Q: What are the two sequences?

A: The target is a CENP-V/GFA domain-containing protein from Mucorineae, possibly just one domain of it: MSNKSLQGACMCGAIQFKLKGLPKKSAICHCLDCQKSAGSAFQTSSVYAASDVDIIDPEGHLKKYVVPGNKVGSGHEKHKYFCDVCGCPVYNMPMKEEGKIMVIKTGLIDAEEGKGGLHAYKELKPQAELFTRSRANYLSALNNVDQFDTGFTPTK

The starting design is a 64-residue minibinder: GPLTLAENRTLWRAAHREYQDLYHRVQNGIGIPSYAEAYATLAALRRIMRELGIEIQRLTRELQ

Predicted structure:
Amino acid sequence: MSNKSLQGACMCGAIQFKLKGLPKKSAICHCLDCQKSAGSAFQTSSVYAASDVDIIDPEGHLKKYVVPGNKVGSGHEKHKYFCDVCGCPVYNMPMKEEGKIMVIKTGLIDAEEGKGGLHAYKELKPQAELFTRSRANYLSALNNVDQFDTGFTPTK
Amino acid sequence: GPLTLAENRTLWRAAHREYQDLYHRVQNGIGIPSYAEAYATLAALRRIMRELGIEIQRLTRELQ
């Protein structure tokens, strides 16, 4: 499993990516920004080192939206990447890590071939729920998943 | 022989059009006699686009 290459794509397929192995971290985030960004009760994320991600965008459809540092809890910019053909968010790059971390939207990662689905949810079960203070009241905490009132607490 | 950058782009764009069309029909239930076959075709088109995209990027880097 650790040597497994995963792949995925945006909704229309114009942006594809290859991933080396499983993510360093996988999480559900309930924060308000993630709810708005996903248009959903939460967003799913798979954290990779940038060196483990290969973006395939031959037509140049991957676009960046910059969240200024003064609007981000870390104080550093967050770069949000999306496909300009289908609007699909693909990954975020928190600039606190100087571009070394890519946070892939888990829903874009393919299921194994022959499964008929487009998501690898079984292999990418979240390890944590973040910002559980904002969890929609019709959802319950996932079993055997770490619960954080806010995000992972980085040391400054 | 290997295809040129322009030939690879032509094939990629054709696969992308086919992918988007089939994806649309699957999403809306239009003319899909077998969903298993449709999903397999979508996966194959994604694979073709991925392989062509890698080659296009390689050829583009060689041109600087």

All structures and outcomes here are predictions from a structural model, likely but unverified by experiment.

Q: Where does the binder sit?

A: Its two helices cover a patch of target strands and loops. Helix 1 lies along the target's M11 to A14 loop and reaches the loop bearing P58 and E59. Helix 2 crosses the strands carrying the target's Q7, Q16, K18 and I56, and forms a salt bridge with its D110.

Q: What does H16R/G29D/T60E do to the binder?

A: Predicted affinity is about unchanged. In helix 1, R16 keeps histidine's hydrogen bond to the backbone of target C12, but packs against A14 instead of C12. The binder's loop residue D29 makes no lasting contact, and E60 in helix 2 only grazes target P58. The starting design stays.

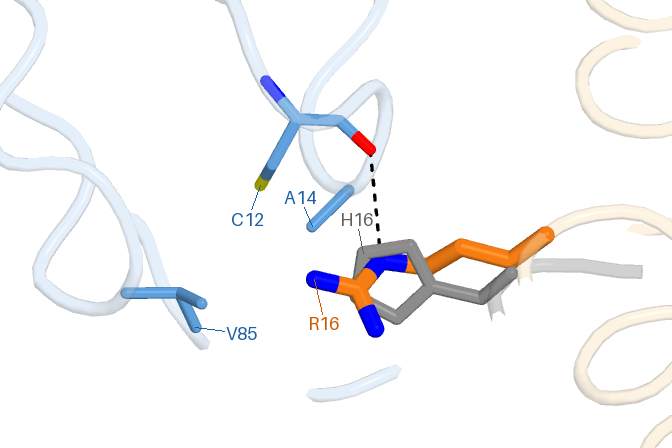
H16R near target C12, A14 and V85, with the old side chain gray, the new one orange and target residues blue. Each close-up shows one of several predicted models, with close polar atoms joined by dashes; the description keeps to bonds found in a majority of the models.

Q: And R13E/Y39F/R46M?

A: This is a large predicted loss, with no reliable binding pose. Binder R13 had a salt bridge to target E59, Y39 rested on target G116, and R46 paired with target D110. Removing both positive charges and placing an acid near E59 plausibly does the damage, though the replacements cannot be judged separately.

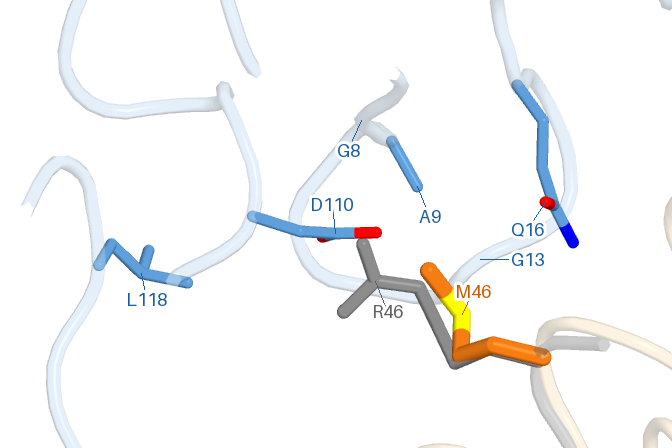
R46M with target G8, A9, G13, Q16, D110 and L118.

Q: How does M49N fare, in helix 2?

A: It is computed to be neutral, so it is not kept. Methionine packed on target G13, whereas the shorter, polar asparagine just brushes target Q16. Binder H16 trades its contacts with target C12 for packing on G13 and A14, which may compensate.

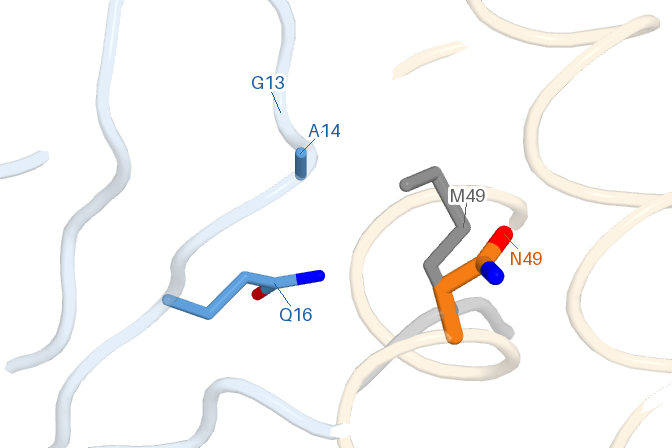
M49N beside target G13, A14 and Q16.

Q: What about R13K?

A: The candidate is predicted to bind about as tightly as the starting design, which remains in place. Arginine packed against target E59 and formed a salt bridge, while lysine hardly reaches it. That bridge seems dispensable, perhaps because binder R9 also pairs with E59.

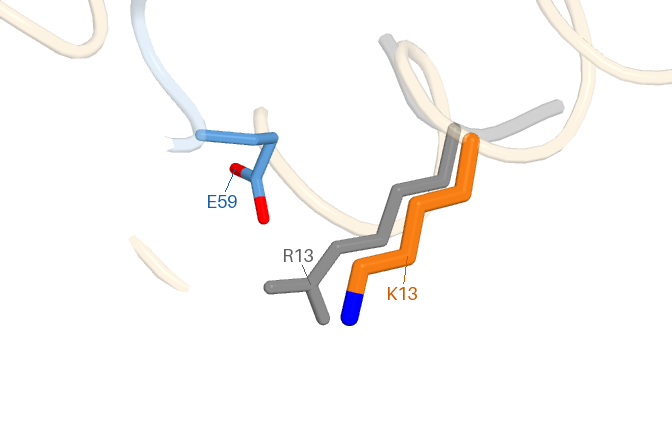
R13K next to target E59.

Q: What happens with H16W?

A: Predicted affinity rises, making this the best design so far. Tryptophan preserves the hydrogen bond to the backbone of target C12 and the packing on that residue, and adds A14 and V85. Like histidine it offers a ring NH, but its larger ring probably buries more nonpolar surface.

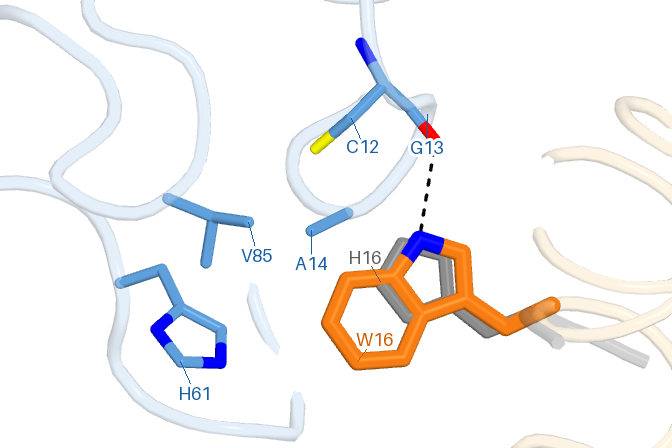
H16W among target C12, G13, A14, H61 and V85.

Q: How does M49N/R50L/I54H/I56M compare with that?

A: It is computed to be unfavorable and is dropped. All these positions lie in helix 2. N49 gains a hydrogen bond to target Q16 while L50 gives one up, along with arginine's packing on target I56. H54 hydrogen bonds to target D54, and M56 extends from target P58 to E59. The pose shifts, and binder W16 leaves target A14 and V85, which may outweigh the new bonds.

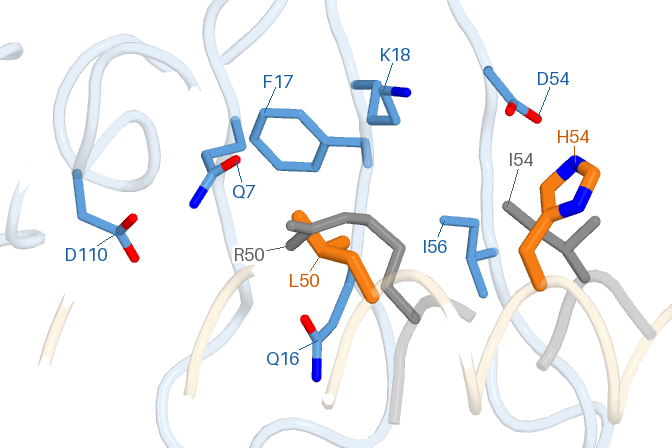
R50L and I54H with target Q7, Q16, F17, K18, D54, I56 and D110.

Q: What comes of A6E/Q20R/Y23R/T60R?

A: This is a predicted gain and becomes the best design so far. In helix 1, R23 packs on target M11 as tyrosine did and adds a hydrogen bond to its backbone. In helix 2, R60 reaches the backbone of target P58, where threonine had no stable contact, although binder R9 loses its own bond there. E6 stays clear of the target and R20 only skims target C12. Binder R46 also engages target A9 and Q16 more fully. Long arginines suit exposed backbone carbonyls, but no one replacement can take the credit.

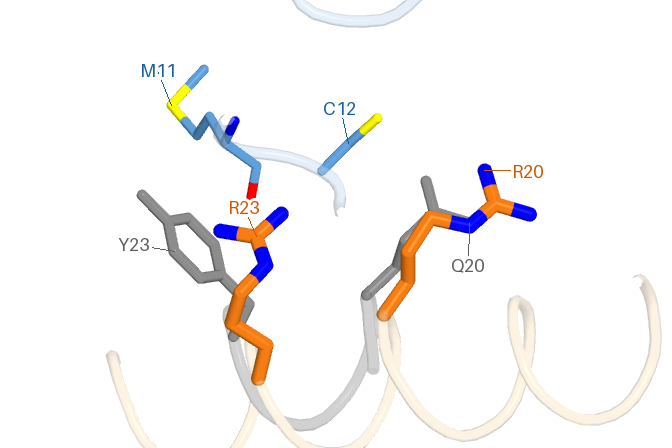
Y23R and Q20R beside target M11 and C12.

Q: And W12A/Y19F/R46Q/R60L?

A: Predicted affinity falls sharply, and the candidate has no dependable pose. Alanine removes the binder ring that covered target A14, P58 and E59. Glutamine cannot form R46's salt bridge to target D110, and leucine cannot make R60's bond to the P58 backbone. Y19, which packed on target C12, loses only a hydroxyl. Several supports go at once, so their shares are unclear.

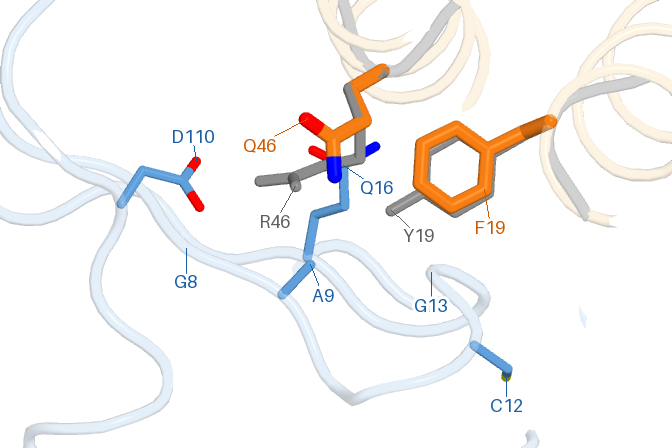
R46Q and Y19F laid onto the earlier design's pose, with target G8, A9, C12, G13, Q16 and D110.

Q: What does T41I do?

A: Predicted affinity holds level, and T41 stays. Neither side chain at this helix 2 position has a persistent target contact, so the added hydrophobic surface apparently has nothing to bind.

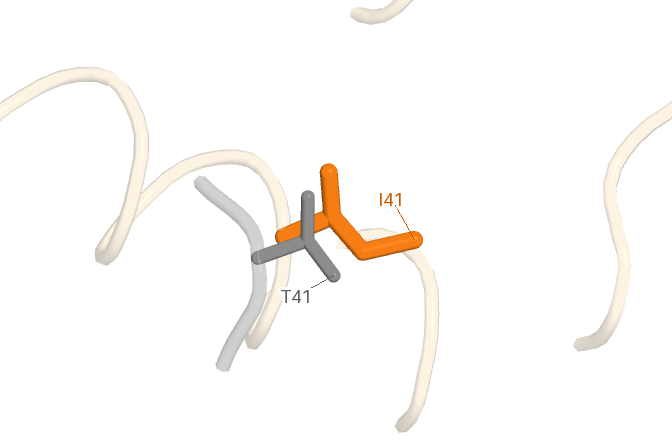
T41I, with no target residue close enough to be drawn.

Q: What about W16H?

A: The candidate is predicted to bind more weakly, so W16 stays. Histidine retains the backbone hydrogen bond to target C12 and packs on C12 and A14, but misses V85. Arginine did not reach V85 either, which suggests that tryptophan's advantage lies in covering this extra nonpolar surface.

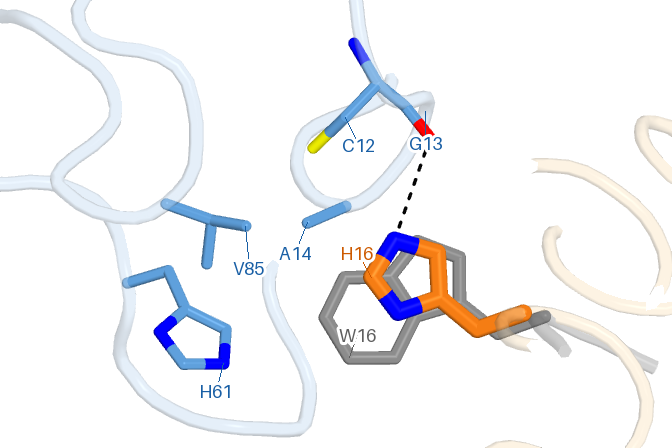
W16H among target C12, G13, A14, H61 and V85.

Q: How does R9M/R13K/R20F/M49Q turn out?

A: It is computed to be strongly unfavorable, with no trustworthy pose. Binder R9 and R13 both formed salt bridges with target E59, while R20 and M49 touched the target only lightly. R13K was tolerated alone, but with R9 also gone, E59 may lack a good partner. The other replacements could contribute too.

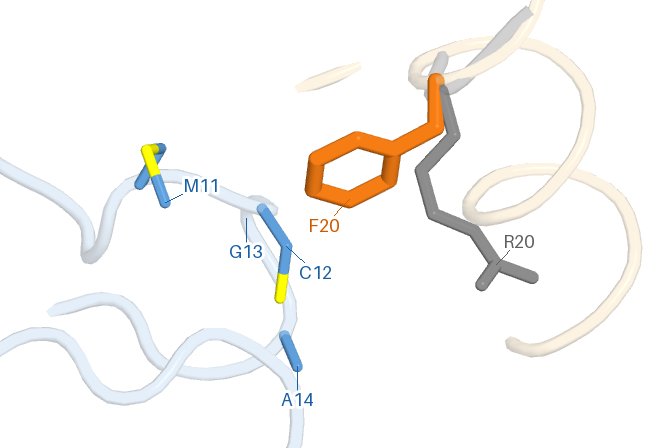
R20F laid onto the earlier design's pose, near target M11, C12, G13 and A14.

Q: And M49Q by itself?

A: That is a predicted loss, so M49 is retained. Methionine lightly touched target G13 and Q16. Glutamine hydrogen bonds to the G13 backbone, but binder R46 loses its side-chain bond and packing with Q16. Since asparagine was neutral in an earlier background, disturbing R46 is a likelier cause than polarity alone.

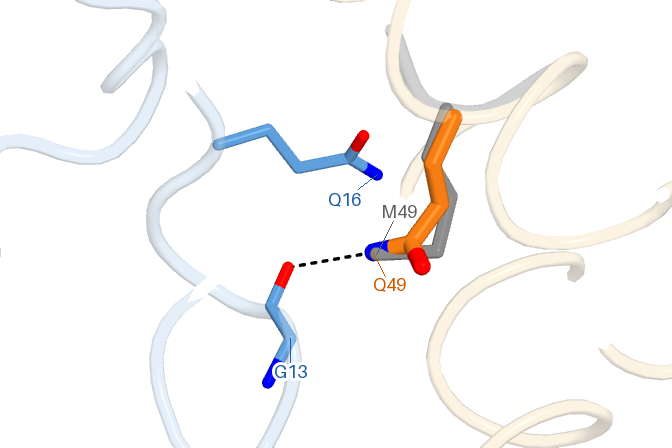
M49Q beside target G13 and Q16.

Q: What is the effect of R46Y/I54L/Q57W?

A: The candidate is predicted to bind far more weakly. Y46 spreads over target Q7, A9, Q16, E113 and G114 and hydrogen bonds to D110 and the G8 backbone, but cannot form a salt bridge. L54 still packs on target I56. W57, in helix 2, loses glutamine's packing on that residue and its bonds to the backbone of target I55 and D57. Wider contact at position 46 apparently cannot repay these polar losses.

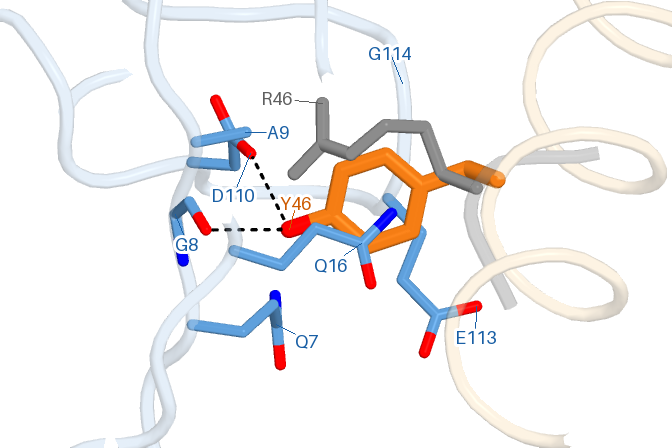
R46Y with target Q7, G8, A9, Q16, D110, E113 and G114.

Q: What about Y19W/R46T/G53M?

A: Predicted affinity falls steeply, and no convincing pose emerges. Threonine is too short and uncharged to replace R46 at target D110. The other replacements add bulk where binder Y19 met target C12 and where G53, in helix 2, lay close to target I56 and P58. Crowding may therefore compound the lost salt bridge.

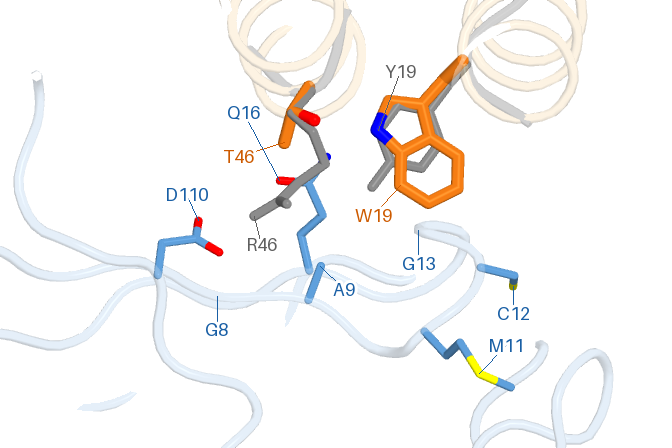
R46T and Y19W laid onto the earlier design's pose, with target G8, A9, M11, C12, G13, Q16 and D110.

Q: How does D21R/A36E/R50M do?

A: It is computed to be favorable and is now the best design so far. R21 in helix 1 and E36 in helix 2 have no lasting target contact, like the residues they replace. M50 keeps arginine's packing on target Q7, Q16, K18 and I56 but gives up the hydrogen bond to Q16. Removing a positive charge beside K18 may help, though this candidate does not isolate that effect.

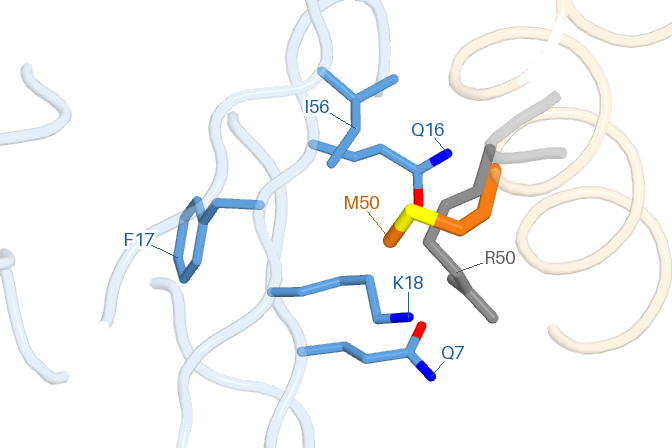
R50M against target Q7, Q16, F17, K18 and I56.

Q: And R13Y?

A: There is no clear predicted change, so R13 stays. Tyrosine still packs on target E59 and substitutes a hydrogen bond for the salt bridge, while binder R60 picks up a salt bridge to E59. As with lysine, neighboring arginine seems able to cover for position 13.

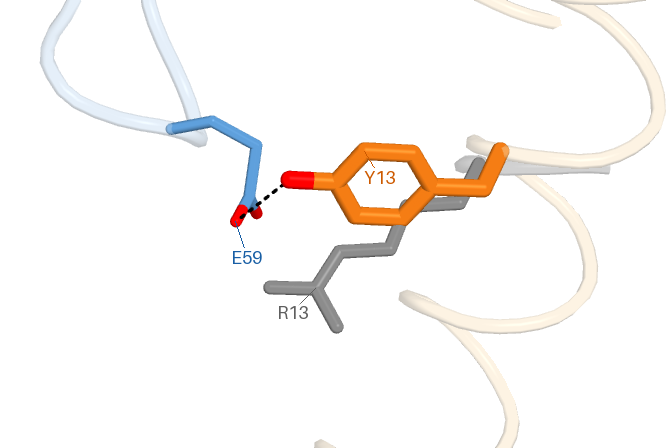
R13Y next to target E59.

Q: What happens with R13E/W16F/M50T/I56W?

A: The result is a large predicted loss, without a credible pose. E13 puts a like charge near target E59, and F16 lacks the NH that bonded to the backbone of target C12. T50 shortens the side chain that spanned the target's strands, and W56 adds bulk where isoleucine packed on target P58. Any of these could be responsible.

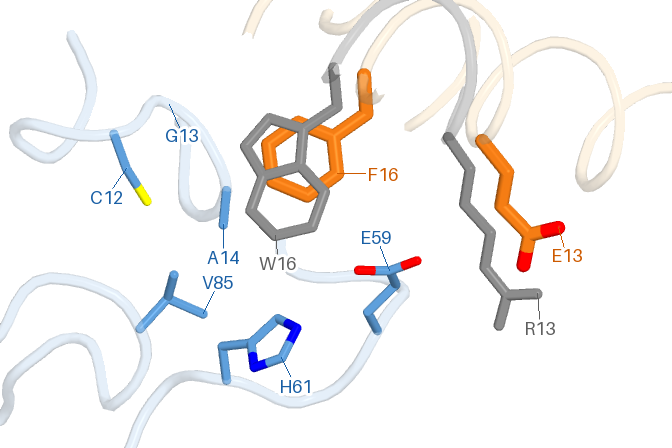
W16F and R13E with target C12, G13, A14, E59, H61 and V85.

Q: Which design is best overall?

A: The one carrying A6E/H16W/Q20R/D21R/Y23R/A36E/R50M/T60R. It has a confidently modelled interface and is predicted to bind much more tightly than the starting design.

Its sequence is: GPLTLEENRTLWRAAWREYRRLRHRVQNGIGIPSYEEAYATLAALRRIMMELGIEIQRLRRELQ

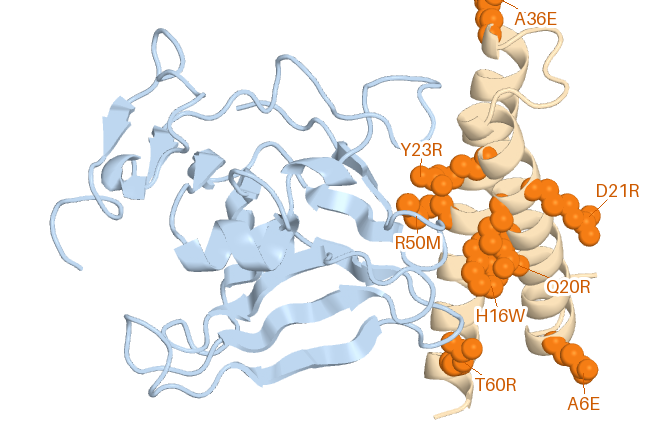
The final complex, with the target pale blue, the binder pale orange and side chains that differ from the start as orange spheres.

Q: What does this target want from a binder?

A: On helix 1, the predictions most clearly favor tryptophan at position 16, donating a hydrogen bond to the backbone of target C12 while reaching A14 and V85. The best design flanks it with aromatic W12 and Y19, and uses R23 to hold the backbone of target M11. Positive charge near target E59 looks useful: with R9 present, position 13 accepts arginine, lysine or tyrosine.

On helix 2, they favor R46 between target Q16 and D110, with M49 nearby. The best design also has a long, uncharged M50 across the strands, I54 on target I56, I56 on target P58, and the donors Q57 and R60 bonding to target backbone.

They argue against a smaller ring at binder position 16 and glutamine at 49. Replacing R46, putting an acid at 13, or removing both R9 and R13 also looks risky. Each accompanies large predicted losses, though always alongside other replacements.